# Nanobody substitutions against a Lentzea pyridoxamine 5'-phosphate oxidase family protein

The site on this target, a pyridoxamine 5'-phosphate oxidase family protein from Lentzea, posed a problem of mixed chemistry. Arginines and aspartates lay among valines, prolines and a tryptophan, so a binder had to cover nonpolar surface while compensating any charged groups it took out of water. All structures and outcomes here were computed rather than measured, with each statement about binding predicted from a modelled interface.

Target sequence: MPLTREECLGLLRSVRVGRIIFTQHALPAVRPVPYRVDDGALIVRLPDDVPVYAAHDTVVAFEADDVSQDVACSWTVTVVGHAVEHPDPDQPGRWLLIPVEMVSGRRILEPCTYSE

Starting nanobody (VHH): EVQLLESGGGLVQPGGSLRLSCAASGRTSDIIFEAWFRQAPGKERELVSEIDEDGSTNYADSVKGRFTISRDNSKNTLYLQMNSLKPEDTAVYYCNALGQRGGDLSNYWGQGTLVTVSS

The two are predicted to dock like this:
């Protein structure tokens, strides 16, 4: 079942780790990264061995998921956006901003009902 | 590996205060980010507050000005001071830590502590 944009953004706020997908040396690269959601964008911390210029000013994908103990509430969300460096005075060159230009998501099974 | 144990939850009246604690043990020197999440009945889990290794903090809009995250490195303990509590703050609160060792990123969760705000 496809999710709405608002449902996808809500789910993205419920976890702290996702995977950034970008092009490196003409091949797809996938790296797990910590992130946060800020006003319709993802703020992603790049791994120490990935310089910001590898993804700055490029189109990237991002995926987050949560496999819960109740498999019916498990979900995946994918974002595509034009990534740019996100300035941070304490950690320059470590953060990437990915606007949520395209987002899609789904739950594994329906319905999903959280316990009271 | 890191183990997280929350404490300090309970029943409190609106307008009251609670202080949550999250004691960390194990390879705590690998931790780069710590956070509090909460999950209210019937709702998705949400980030409440976070603190990075530099001490920089961030808060959800719904708790700004009322909640304060802090860390005592000598005790390896993360705190959440919750003031001016409202019934909508009722939730299970989870401690979260992200660790990094070499290229590996590890995500740790505590078991949760229940906070109930009701008259």
């Amino acid at each position: 079942m496809p999710l709405t944009r608002e449902e996808c953004l809500g789910l993205l706020r419920s976890v702290r780790v996702g995977r950034i997908i970008f092009t490196q040396h003409a091949l797809p690269a996938v790296r797990p990264v910590p992130y946060r959601v800020d006003d319709g964008a993802l703020i992603v911390r790049l791994p120490d061995d990935v310089p910001v210029y590898a993804a700055h000013d490029t189109v990237v994908a991002f995926e987050a998921d949560d496999v819960s103990q109740d498999v019916a509430c498990s979900w995946t969300v994918t974002v595509v956006g034009h990534a740019v460096e996100h300035p941070d005075p304490d950690q320059p060159g470590r953060w990437l901003l990915i606007p949520v230009e395209m987002v899609s998501g789904r739950r594994i099974l329906e319905p999903c009902t959280y316990s009271e | 590996e890191v183990q997280l144990l929350e404490s300090g939850g309970g029943l409190v009246q609106p307008g009251g205060s609670l202080r949550l604690s999250c004691a960390a043990s194990g390879r705590t020197s690998d931790i780069i980010f710590e956070a509090w999440f909460r999950q209210a009945p019937g709702k998705e889990r949400e980030l409440v507050s976070e603190i990075d290794e530099d001490g920089s903090t961030n808060y959800a809009d719904s708790v700004k000005g009322r909640f304060t995250i802090s860390r005592d490195n000598s005790k390896n303990t993360l705190y959440l001071q919750m003031n001016s509590l409202k019934p909508e703050d009722t939730a299970v609160y989870y401690c979260n830590a992200l660790g990094q060792r070499g290229g590996d990123l590890s995500n740790y969760w505590g078991q949760g502590t229940l906070v109930t705000v009701s008259s």

Residues were numbered sequentially along each chain, without an antibody numbering scheme. At the start, binder F33 rested on target R45 and W95, binder E50 formed a salt bridge with target R16, and binder L98 and L105 covered the patch around target V17 and P34. Each mutant was made from, and compared with, the best nanobody so far, called the template.

## E34->M, N58->Y and G103->E

Together, E34->M in CDR1, N58->Y in CDR2 and G103->E in CDR3 were predicted to improve binding. The tyrosine packed against target R36, which the asparagine had only grazed. The new glutamate made a salt bridge with target R31, despite lying near the like charge of target D49, and the methionine brushed target R16. An aromatic ring and a carboxylate are both good partners for arginine, but this mutant could not separate their contributions. All three substitutions entered the template.

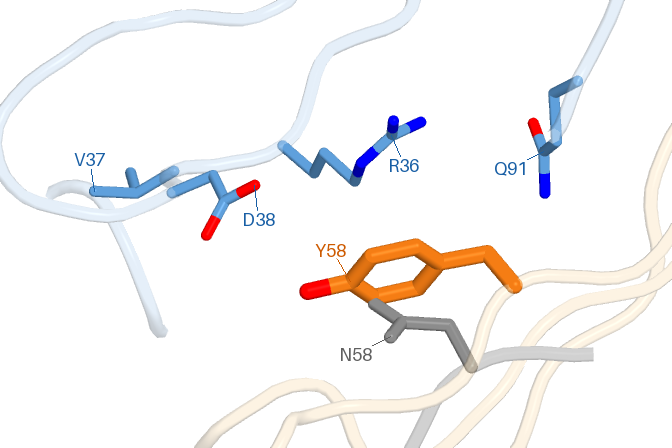
N58->Y with target R36, V37, D38 and Q91, showing the old side chain in gray, the new one in orange and target residues in blue. Throughout, dashed lines are the polar contacts of just the one model drawn; only those that persist from model to model count as bonds in the text.

## S56->G

S56->G in CDR2 gave a predicted gain and was carried forward. The serine had lightly touched target Q91, and the glycine lay just as loosely against target Q91 and P92. Nearby, however, binder E50 gained packing and a hydrogen bond with target Q91, and binder Y58 reached target D90. Glycine's small size and backbone freedom may have let the loop settle closer.

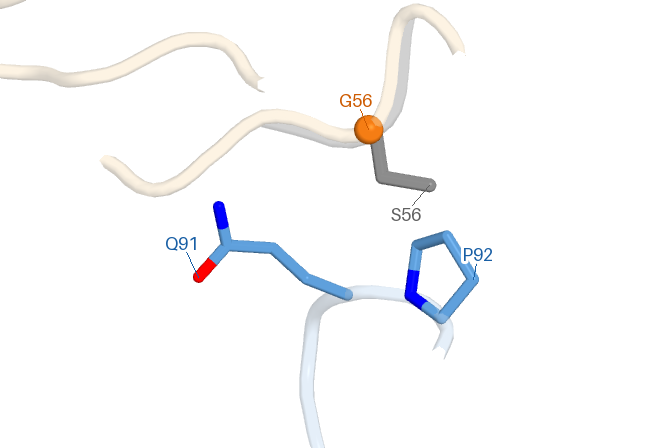
S56->G beside target Q91 and P92.

## D54->Y, L98->F and L105->A

Combining D54->Y in CDR2 with L98->F and L105->A in CDR3 was predicted to destabilize the complex greatly, and the template stayed unchanged. The tyrosine added packing on target P92, but the phenylalanine lost the leucine's contact with target R16. The alanine kept target P32 while giving up V17 and V33. Poorer coverage of the nonpolar patch was a plausible cause, though no substitution was isolated.

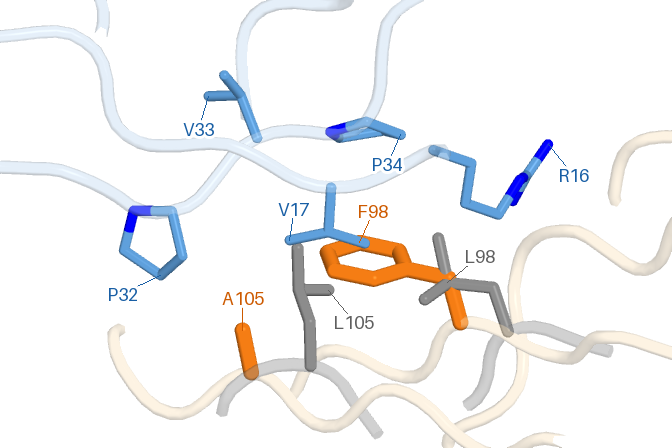
L98->F and L105->A with target R16, V17, P32, V33 and P34.

## F33->R and L105->Q

F33->R in CDR1 with L105->Q in CDR3 produced a large predicted loss. In the template, binder F33 lay against target R16, P34, R45 and W95, and binder L105 against target V17, P32 and V33. The mutant could not be placed reliably on the target, so its contacts were unknown. Making both side chains polar, with a positive charge near target arginines, probably suited this surface poorly.

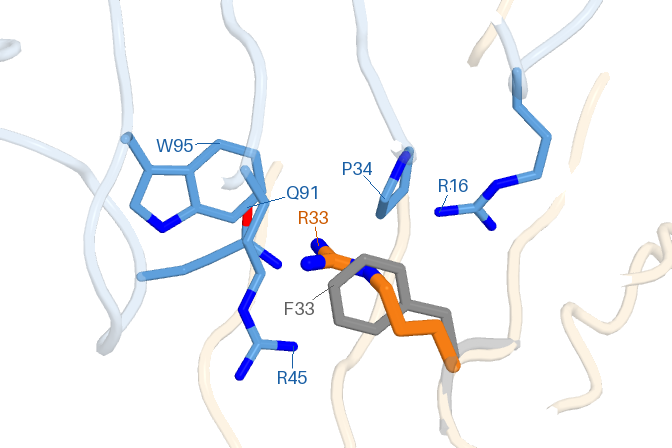
F33->R laid onto the template's pose, with target R16, P34, R45, Q91 and W95.

## A35->E and T57->K

The mutant carrying A35->E in CDR1 and T57->K in CDR2 was predicted to bind far more weakly. The alanine had just reached target R16, and the threonine had skimmed target D90 and Q91. Although both new charges looked complementary to those neighbours, no dependable arrangement of the complex emerged. Lack of room for a longer side chain at binder position 35 was one possible reason.

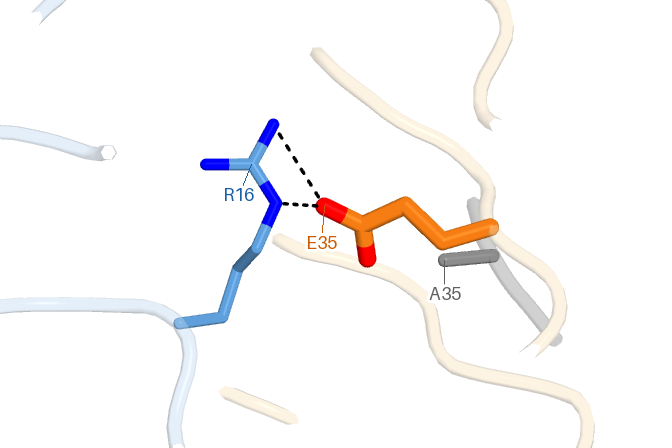
A35->E near target R16.

## F33->E

On its own, F33->E was predicted to be strongly deleterious. The glutamate formed a salt bridge with target R16 but did not replace the ring's packing on target P34, R45 and W95. Binder E50 also lost target Q91, and binder Y58 lost target D90. A broad nonpolar face appeared to be worth more here than an added ion pair.

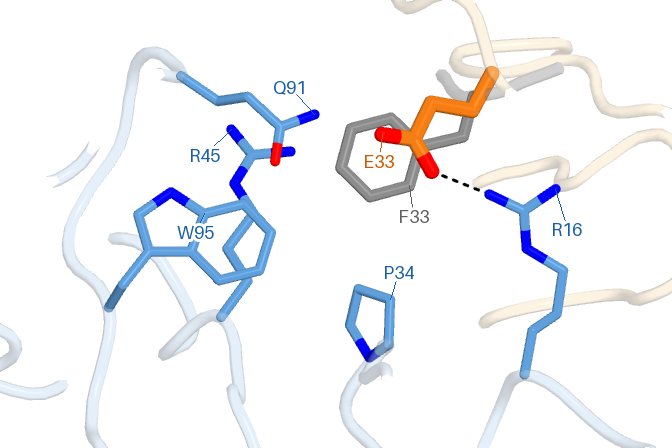
F33->E among target R16, P34, R45, Q91 and W95.

## D54->F

D54->F in CDR2 was predicted to impair binding. The aspartate had made glancing contact with target P92, and the phenylalanine did no more with target R45 and Q91. The hydrogen bond to target Q91 passed from binder E50 to binder D52, while binder Y58 came away from target D90. The ring seemed to disturb the loop without finding a surface to cover.

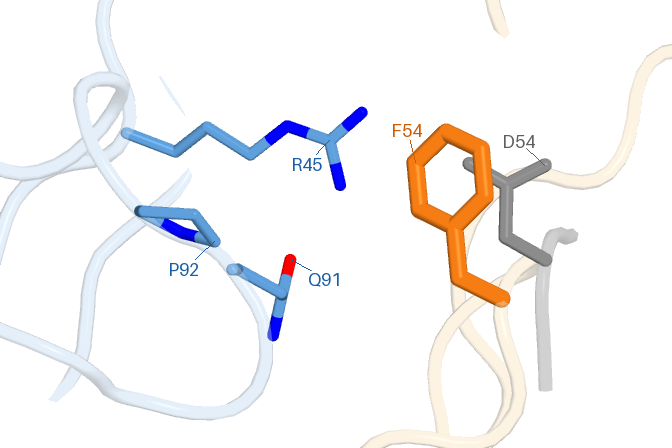
D54->F with target R45, Q91 and P92.

## D52->G, Y58->R and L105->T

A large predicted loss followed D52->G and Y58->R in CDR2 with L105->T in CDR3. The arginine paired with target D90 but also pressed its charge against target R36. The threonine exchanged target P32 and V33 for P34, and binder position 52 remained marginal. Repulsion and altered nonpolar packing could both have contributed.

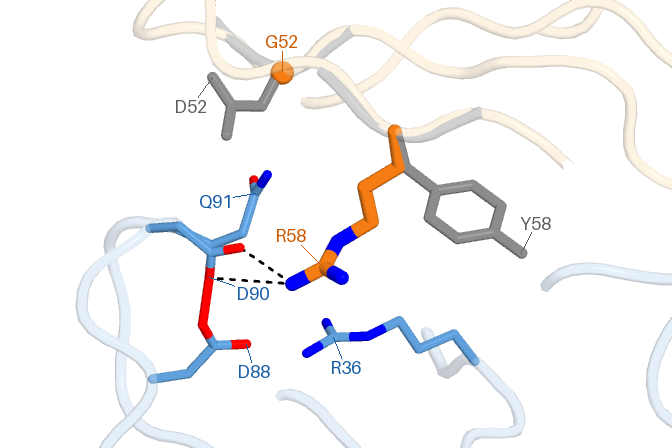
Y58->R and D52->G, with the template laid onto the mutant's pose, beside target R36, D88, D90 and Q91.

## Y58->N and E103->D

Y58->N with E103->D was predicted to impair binding severely. The asparagine scarcely reached target R36, whereas the tyrosine had covered target R36, D90 and Q91. The shorter acid kept the salt bridge with target R31 but no longer packed against it. Both positions thus gave up contact surface, and binder E50 lost its hydrogen bond to target Q91.

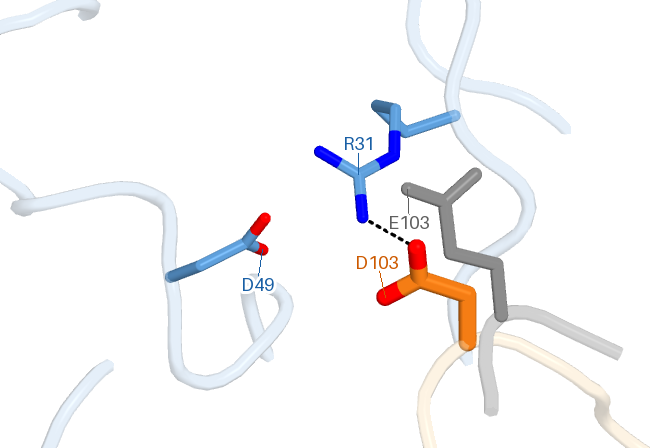
E103->D with target R31 and D49.

## L98->Y

With L98->Y in CDR3, the nanobody was predicted to bind much more weakly. The tyrosine met target R16, V17 and P34 just as the leucine had, so its own contacts did not explain the result. Binder E103 lost packing on target R31, and binder L105 on target V33, suggesting that the larger ring displaced the rest of the loop.

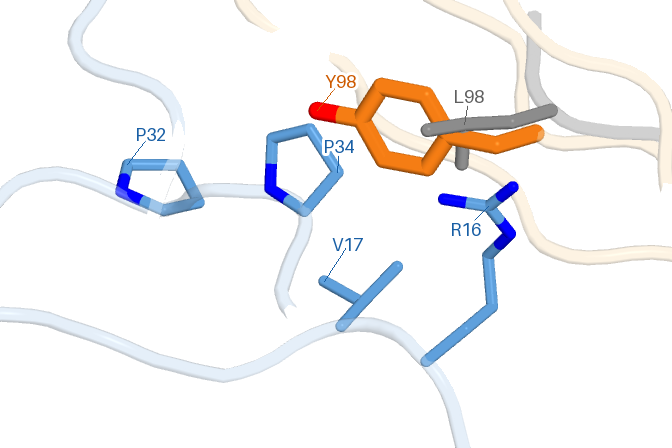
L98->Y against target R16, V17, P32 and P34.

## Y58->N

The single reversion Y58->N was predicted to destabilize the complex greatly. The asparagine still lay on target R36 but missed target D90 and Q91. Binder E50 also lost target Q91, and binder L98 lost target R16. This mutant isolated the tyrosine's value in the template, which probably came from spanning several target residues and steadying neighbouring contacts.

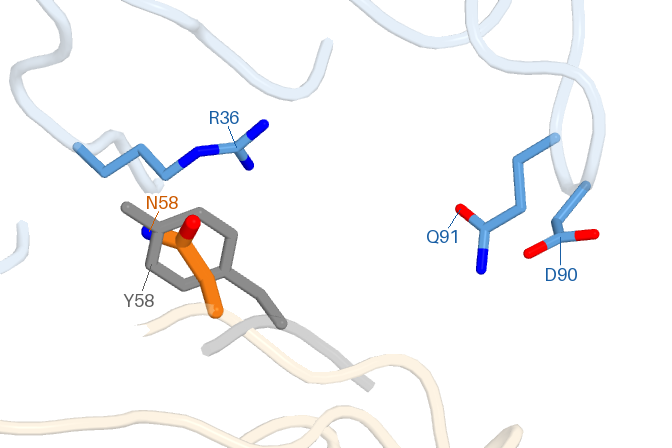
Y58->N with target R36, D90 and Q91.

## E50->L and Y58->D

The CDR2 pair E50->L and Y58->D was predicted to be highly deleterious. The glutamate had formed salt bridges with target R16 and R36 and a hydrogen bond with target Q91, none of which a leucine side chain can make. The aspartate put a negative charge where the tyrosine had met target D90. Either change could have been costly, but the modelled placement was too uncertain to say.

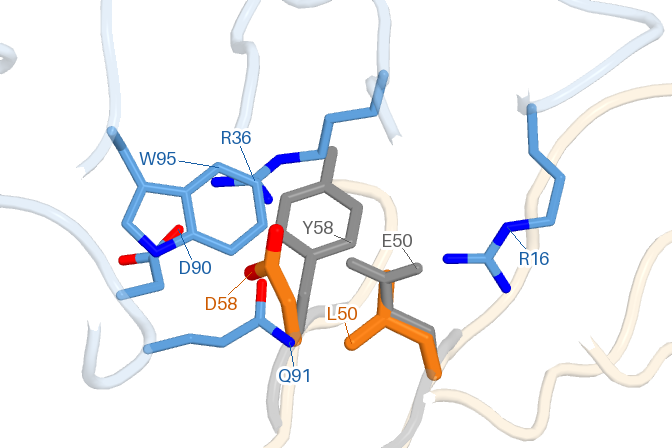
E50->L and Y58->D laid onto the template's pose, with target R16, R36, D90, Q91 and W95.

## T57->Q and L98->W

T57->Q in CDR2 and L98->W in CDR3 gave a large predicted loss. The threonine had been peripheral, whereas the leucine had fitted against target R16, V17 and P34. No trustworthy binding geometry was found. Excess bulk at binder position 98 would agree with the phenylalanine and tyrosine mutants, although an effect of the glutamine could not be excluded.

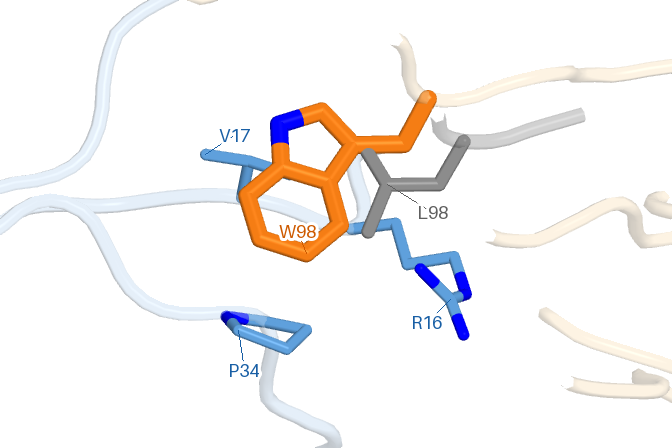
L98->W with target R16, V17 and P34.

## N107->I

N107->I in CDR3 was predicted to impair binding sharply. The asparagine had rested on target R16, and the isoleucine lay on target V17 instead. Binder F33 and L98 also lost target R16, and binder E103 stopped packing on target R31. The new nonpolar contact apparently came at the expense of the arrangement around these arginines.

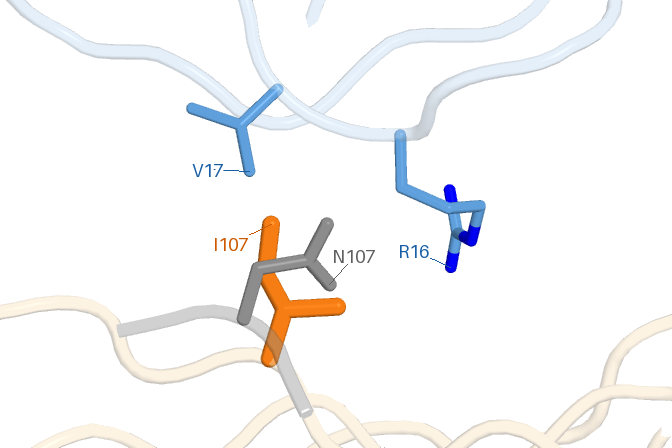
N107->I beside target R16 and V17.

## Y58->S

The Y58->S mutant was predicted to bind far more weakly. Like asparagine, serine retained target R36 but fell short of target D90 and Q91. Binder L47 lost its packing on target R36, and binder E50 its hydrogen bond to target Q91. A hydroxyl without the ring's reach and area seemed insufficient.

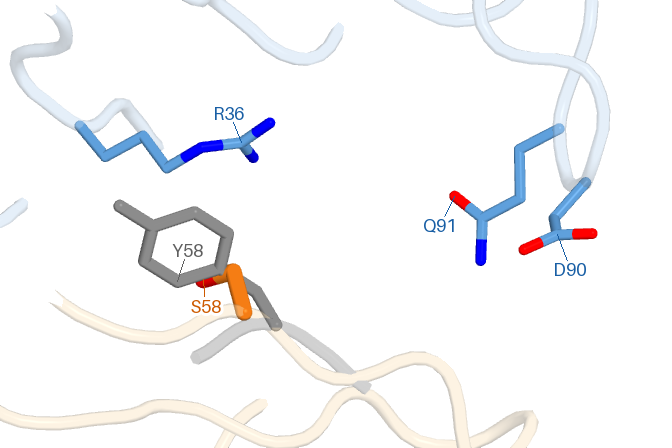
Y58->S with target R36, D90 and Q91.

## S106->N

S106->N in CDR3 was predicted to be roughly neutral and was not kept. Neither side chain made a lasting contact with the target, consistent with a position that tolerated one small polar residue in place of another.

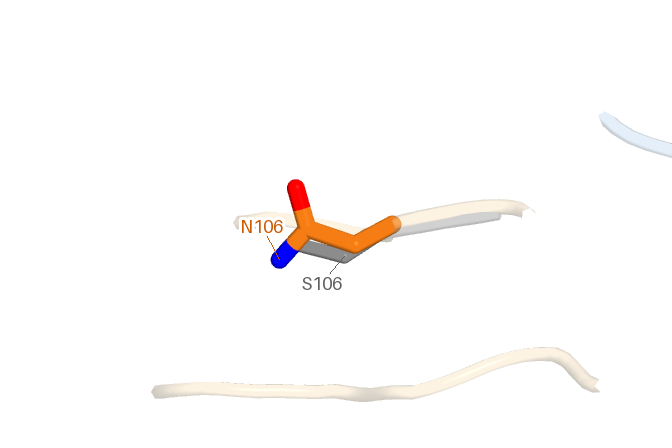
S106->N, with no target residue close enough to be drawn.

## A35->K

A35->K in CDR1 brought a large predicted loss. The alanine had sat at the edge of target R16, and the lysine mutant had no well-defined position on the target. Charge repulsion was possible, but the mutant containing glutamate here had also fared badly, so limited space was the simpler inference.

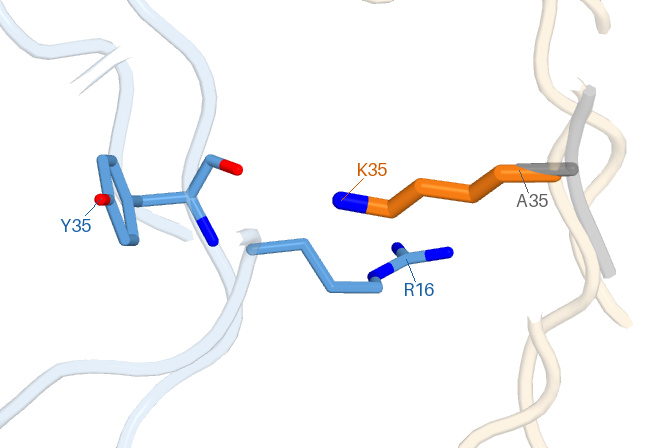
A35->K laid onto the template's pose, with target R16 and Y35.

## G99->T and N107->D

G99->T and N107->D, both in CDR3, were predicted to stabilize the complex and entered the template. Like the glycine, the threonine made no persistent target contact. The aspartate kept the asparagine's packing on target R16, while binder F33 lost target P34. These contacts did not explain the gain. A negative charge near target R16 may have helped, though no salt bridge appeared, or the threonine may have stiffened the loop.

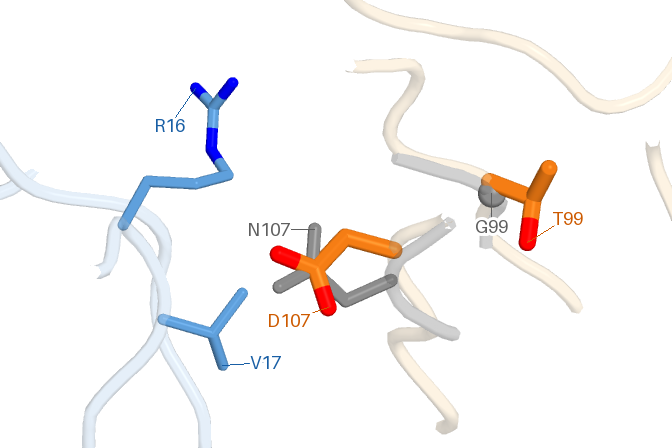
N107->D and G99->T with target R16 and V17.

## The design with E34->M, S56->G, N58->Y, G99->T, G103->E and N107->D

The best design carried these six substitutions. It was predicted to bind far more tightly than the starting nanobody, and its interface was modelled with confidence.

Final sequence: EVQLLESGGGLVQPGGSLRLSCAASGRTSDIIFMAWFRQAPGKERELVSEIDEDGGTYYADSVKGRFTISRDNSKNTLYLQMNSLKPEDTAVYYCNALTQRGEDLSDYWGQGTLVTVSS

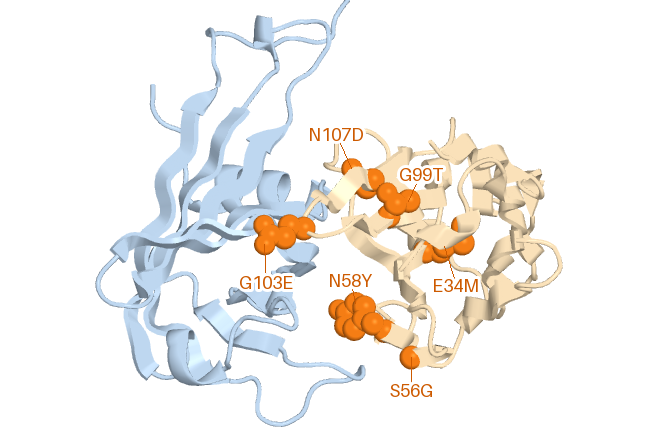
The whole final complex, with the target in pale blue, the binder in pale orange and the side chains that differ from the start as orange spheres.

The predictions favored a binder that met the target's arginines with both charge and packing. Acids suited binder position 50, between target R16 and R36, position 103, beside target R31, and position 107, against target R16, although none was tested in isolation. Aromatic rings were favored at binder F33, on target R45 and W95, and at binder Y58, on target R36. Leucines at binder positions 98 and 105 suited the patch formed by target V17, P32, V33 and P34. Small residues were preferred at binder positions 35 and 56, with glycine at 56 apparently helping binder E50 reach target Q91.

The predictions argued against long charged side chains at binder position 35, aromatic rings at 54 or 98, isoleucine at 107, and loss of the ring at 33 or 58. Smaller or polar residues at 105 also fared poorly, though only tested in combinations. Above all, they did not favor a new salt bridge made at the cost of established packing.